User: The target is a DUF2147 domain-containing protein from Myxococcia.

Target sequence: MLGVWPADAAPSSSLVGAYTCALASGEVNYPALACKIIKRKAKDGSGRTLWFEKSAGSQRIRGWVAPQEHGFDVDGEFYCPRGACSEKIQVRFVPLDGGFRGRLEHSQGGTITIDLRRK

Starting minibinder: NEEDEDEEVDFEEFERIAYQMVQALKKGKMSVRMLRFMASFFPNDKQRREAEEKLDAVEKELKR

Expert: Every structure and outcome here comes from a computational prediction, and none is measured in an experiment.

User: The first candidate is L35→P + F41→K. What does it do?

Expert: Both positions are in the binder's second helix. L35 only grazes the target's V28, while F41 nestles among the target's L23, Y30, I61, F78 and I112. Predicted binding is far weaker, so the starting design remains the incumbent. The model cannot place this candidate reliably. Proline probably disrupts the helix, and lysine brings a charge into a hydrophobic pocket, so either could be responsible.

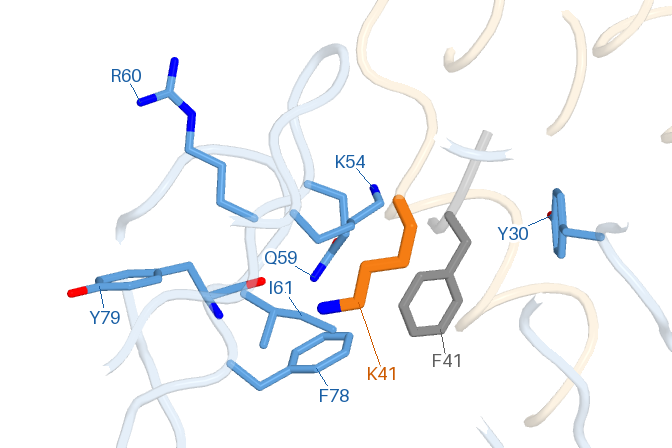
F41→K, overlaid on the earlier design's pose near the target's Y30, I61 and F78, with the old side chain gray, the new one orange and target residues blue. Only one of the repeated predictions is pictured each time, with dashes for its possible hydrogen bonds; a bond that most other predictions lack is treated as absent in the text.

User: What about F41→G + D45→F?

Expert: F41 occupies that same pocket, and D45, in the binder's third helix, hydrogen-bonds to the target's S58. The candidate ranks far lower than the incumbent, with no dependable binding arrangement. Glycine would leave the pocket empty and loosen the helix, while phenylalanine cannot make the aspartate's hydrogen bond. Their effects cannot be separated here.

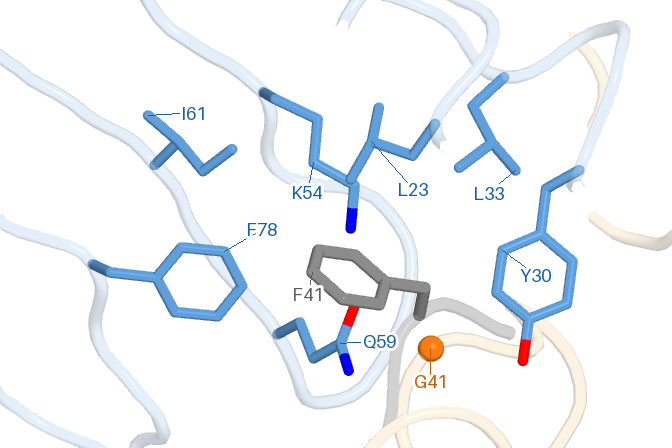
F41→G, with the target's L23, Y30, I61 and F78.

User: How does E13→F + I17→L fare?

Expert: In the binder's first helix, E13 rests against the target's P31 and I17 against its Y30. This pair is much less likely to bind, by the model, and is dropped. No convincing complex emerges. The fit along this target segment may depend on side-chain shape, but neither mutation can be singled out.

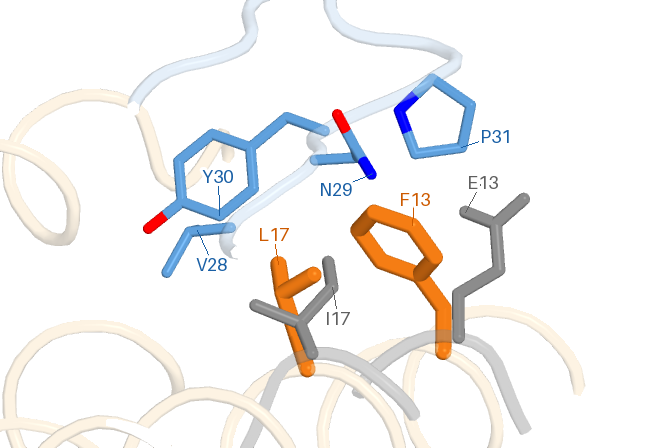
E13→F + I17→L, beside the target's V28, N29, Y30 and P31.

User: And V9→M + M34→F?

Expert: V9, in the loop before the binder's first helix, has no consistent target contact. M34, in the second helix, touches the target's G109. The mutations are predicted to stabilize the complex, and this candidate becomes the incumbent.

M9 reaches the target's Y30, and F34 spreads across its S25, H106, Q108, G110 and I112. Nearby, the binder's Q20 now meets target V28, its M30 meets S25 and its R33 meets Q108. The binder's A24 and M30 leave target E27, and M30 also leaves G26. A longer reach at position 9 and a broad ring at 34 plausibly bury more surface, though the credit belongs to the pair.

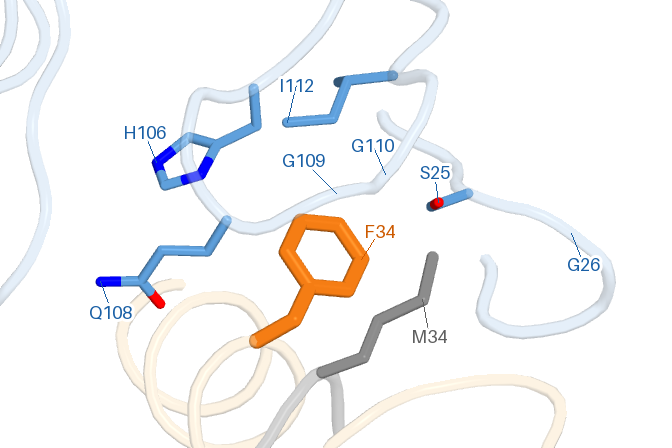
M34→F, among the target's S25, H106, Q108, G110 and I112.

User: What happens with F34→H + F37→K?

Expert: The binder's F34 covers the patch just described, and F37, a helical turn away, contacts the target's Q59, F78, H106 and I112. The candidate is inferior by the score, so both phenylalanines stay.

H34 hydrogen-bonds to target S25 and touches G109, while K37 retains only H106. The binder's Q20 and M30 lose target V28 and S25, respectively, as contacts around G26 and E27 return. The new hydrogen bond apparently cannot make up for the lost hydrophobic coverage of the target's F78 and I112.

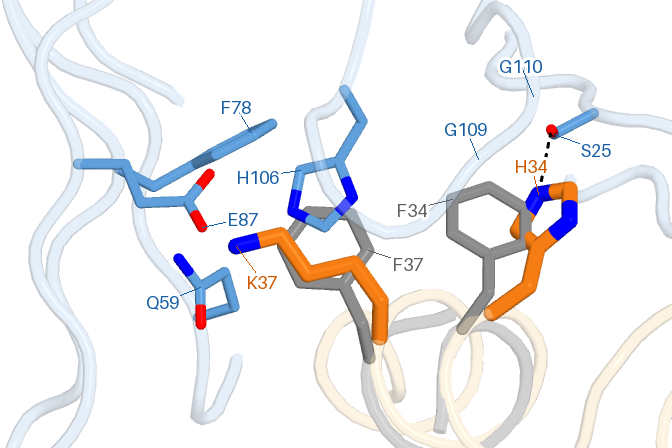
F34→H + F37→K, near the target's S25, F78, H106 and G109.

User: What does F42→W do?

Expert: F42 lies in the loop after the binder's second helix, against the target's Y30. Predicted binding is much weaker, and F42 is kept. Tryptophan still touches Y30, but the hydrogen bond from binder D45 to target S58 disappears. The larger ring may shift the loop, although the contacts alone do not explain so large a drop.

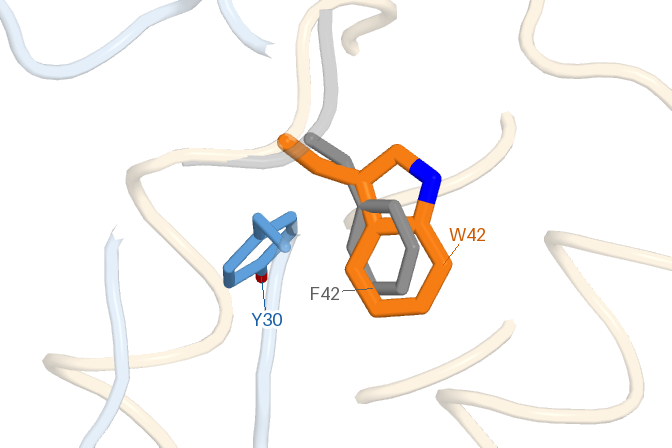
F42→W, beside the target's Y30.

User: How about F41→I + F42→Y?

Expert: In the incumbent, F41 contacts the target's L23, Y30, K54, Q59, I61 and F78, and F42 leans on Y30. The candidate ranks lower and is set aside.

The binder's Y42 keeps that contact, but I41 reaches only L23 and Y30, and the binder's S40 no longer nestles against target Q59. Isoleucine seems too short to span the pocket, though the added hydroxyl at 42 could also contribute.

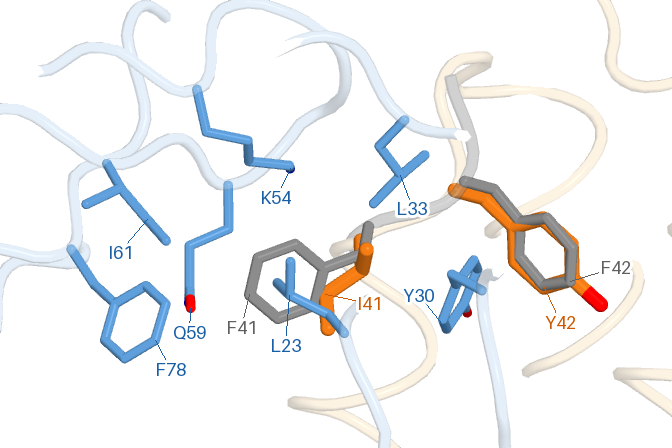
F41→I + F42→Y, with the target's L23, Y30, K54, Q59, I61 and F78.

User: And F41→H alone?

Expert: This replaces the same binder ring, which spans the pocket from target L23 and Y30 to I61 and F78. It is predicted to destabilize the complex greatly, so the incumbent stands.

H41 touches L23 and Y30 and hydrogen-bonds to target K54, but misses Q59, I61 and F78. The binder's S40 gains a backbone hydrogen bond with target S58 while losing its close fit against Q59, and binder D45 loses its bond to S58. Together with the lysine, glycine and isoleucine candidates, this suggests that the pocket needs a side chain both large and nonpolar.

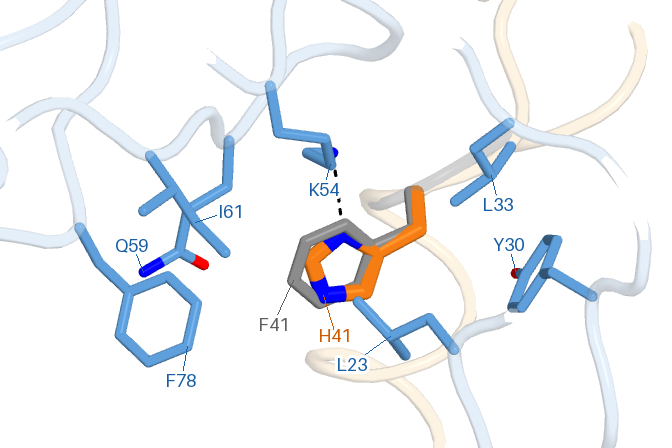
F41→H, among the target's L23, Y30, K54, I61 and F78.

User: What comes of I17→Y?

Expert: The binder's I17 now sits against the target's N29 and Y30. With tyrosine, the design is far less likely to bind, by the model, and I17 stays. The prediction settles on no trustworthy placement. Since the candidate containing leucine here also fares badly, isoleucine's particular branched shape may matter, though that earlier case involves a second mutation.

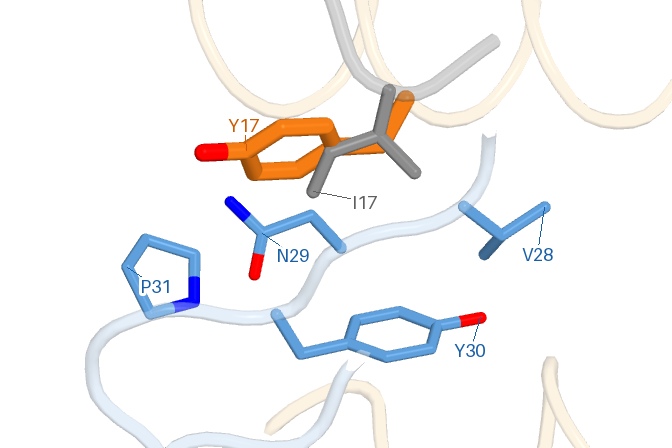
I17→Y, near the target's V28, N29, Y30 and P31.

User: What about M21→L?

Expert: M21, in the binder's first helix, touches the target's V28 and Y30. Predicted binding is essentially unchanged, and the incumbent keeps its methionine. L21 holds on to V28 but not Y30, and the binder's M30 also loses V28. Those contacts appear dispensable as long as a similarly sized hydrophobic residue fills position 21.

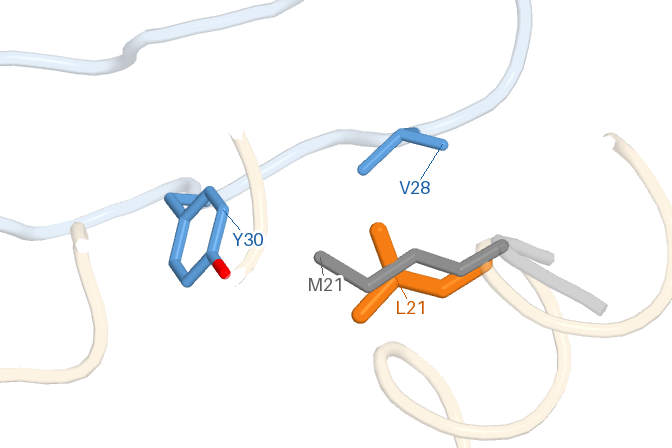
M21→L, beside the target's V28 and Y30.

User: How does N44→E turn out?

Expert: N44, in the loop before the binder's third helix, makes no lasting contact with the target. The candidate is superior by the score and becomes the incumbent.

E44 makes no lasting contact either. Elsewhere, the binder's E7 settles against target L33 and A34 and hydrogen-bonds to the A34 backbone, while binder D45 loses its bond to target S58. The effect is probably indirect, perhaps through charge or loop conformation, and the contacts do not reveal how it arises.

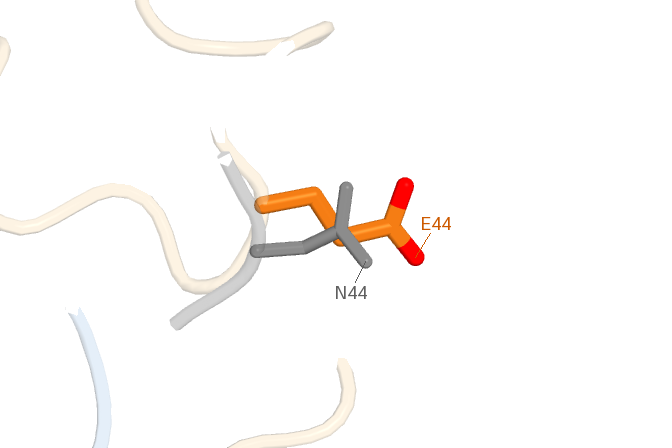
N44→E, with no target residue close enough to be drawn.

User: What is the effect of R33→E?

Expert: R33, in the binder's second helix, lies along the target's Q108 and hydrogen-bonds to it. Predicted binding is weaker, so arginine stays. E33 scarcely reaches Q108, and the binder's S40 loses a backbone hydrogen bond to target S58. The shorter, oppositely charged side chain seems unable to reproduce arginine's interaction.

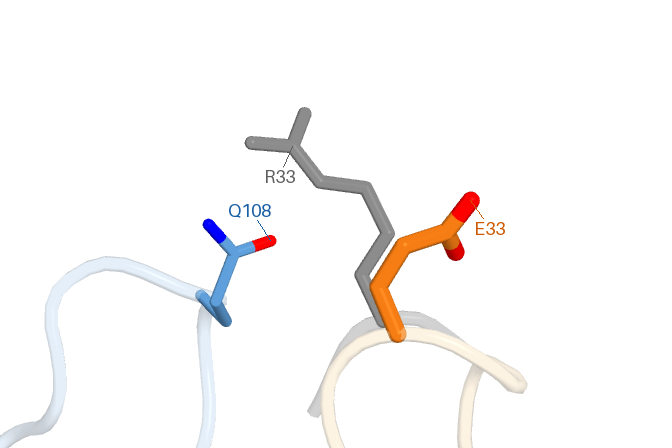
R33→E, next to the target's Q108.

User: And R33→T?

Expert: The same binder arginine, with its hydrogen bond to target Q108, gives way to a small neutral residue. This candidate ranks lower too and is not kept. T33 touches Q108 without hydrogen-bonding to it, and the bond from binder S40 to target S58 again disappears. Both substitutions suggest that arginine's reach and hydrogen bonding matter, since charge reversal cannot explain this one.

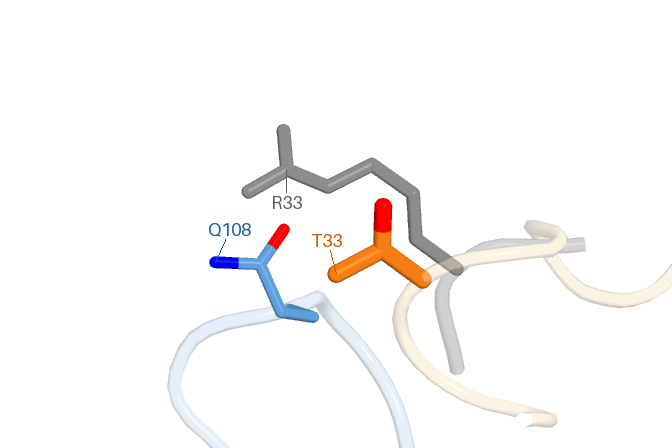
R33→T, next to the target's Q108.

User: What does M38→H do?

Expert: M38, in the binder's second helix, fits among the target's L23, S25, V28 and I112, and its backbone hydrogen-bonds to target Y30. The mutation is predicted to destabilize the complex severely, and the incumbent is unchanged. The model finds no credible way to dock the candidate. A rigid, polar ring probably suits this largely hydrophobic hollow much less well than flexible methionine.

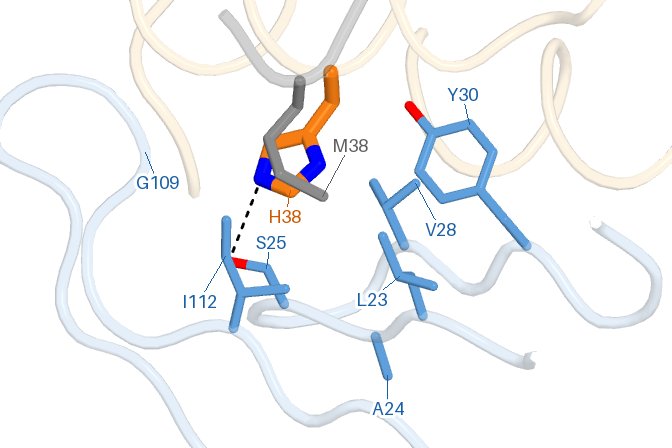
M38→H, among the target's L23, S25, V28, Y30 and I112.

User: How about E13→N + Q20→V?

Expert: On the binder's first helix, E13 touches the target's P31, and Q20 lies against its E27 and V28. The candidate is far inferior by the score and is discarded.

N13 and V20 keep those same partners, but the binder's E7 loses its hold on target L33 and A34, including the hydrogen bond. Valine's poor helix propensity or the lost charge at 13 might contribute, but the local contacts do not account for the drop.

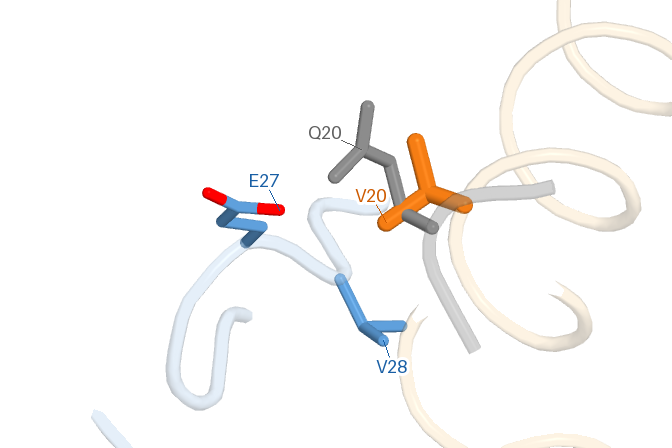
Q20→V, beside the target's E27 and V28.

User: What happens with R16→Q + S40→D?

Expert: R16, in the binder's first helix, hydrogen-bonds to the backbone of target N29. S40, in the second, sits against target Q59 and hydrogen-bonds to both it and S58. The candidate is less likely to bind, by the model, so the incumbent holds.

Q16 has no consistent target contact, and binder E13 loses target P31. D40 stays against Q59 and keeps their backbone-to-backbone bond, but serine's other hydrogen bonds are gone. Lost polar anchoring is a likely cause, at either position or both.

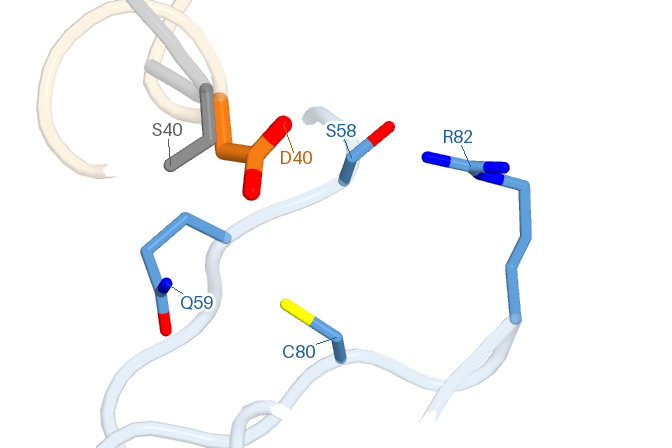
S40→D, near the target's S58 and Q59.

User: Which design is best overall?

Expert: The one carrying V9→M + M34→F + N44→E. It ranks far higher than the starting design, and its interface is predicted with confidence.

Final sequence: NEEDEDEEMDFEEFERIAYQMVQALKKGKMSVRFLRFMASFFPEDKQRREAEEKLDAVEKELKR

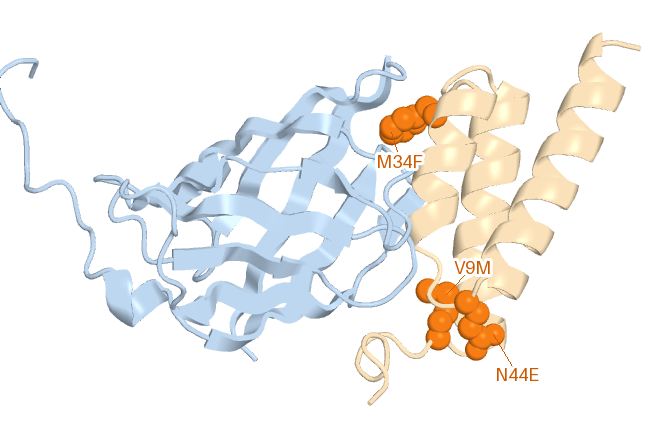
The final complex, with the target pale blue, the binder pale orange and side chains that differ from the start shown as orange spheres.

User: What does this target want from a binder?

Expert: The predictions favor a hydrophobic face on the binder's second helix. F41 fills the pocket around target L23, Y30 and F78, and flexible M38 fits beside target V28 and I112. Single histidine substitutions at these positions are especially costly. Aromatic F34 and F37 cover the target's H106 and I112, although the evidence for them comes from paired mutations.

Around the target's Y30, the model favors the binder's I17 and F42 over bulkier rings, with M9 adding contact. Position 21 accepts methionine or leucine.

At the edges, it favors a long hydrogen-bond donor, R33, reaching target Q108. The binder's R16 bonding to target N29 and small, polar S40 against S58 and Q59 also look worth keeping, as do E13 and Q20, though each is changed only alongside another residue. Glutamate is preferred to asparagine at binder position 44 despite making no steady contact, and in the final model the binder's D6 and E7 form salt bridges with target K119 and K54, respectively.

The predictions argue against polar or undersized residues in the hydrophobic center, extra bulk beside target Y30, and shortened side chains that give up the peripheral hydrogen bonds.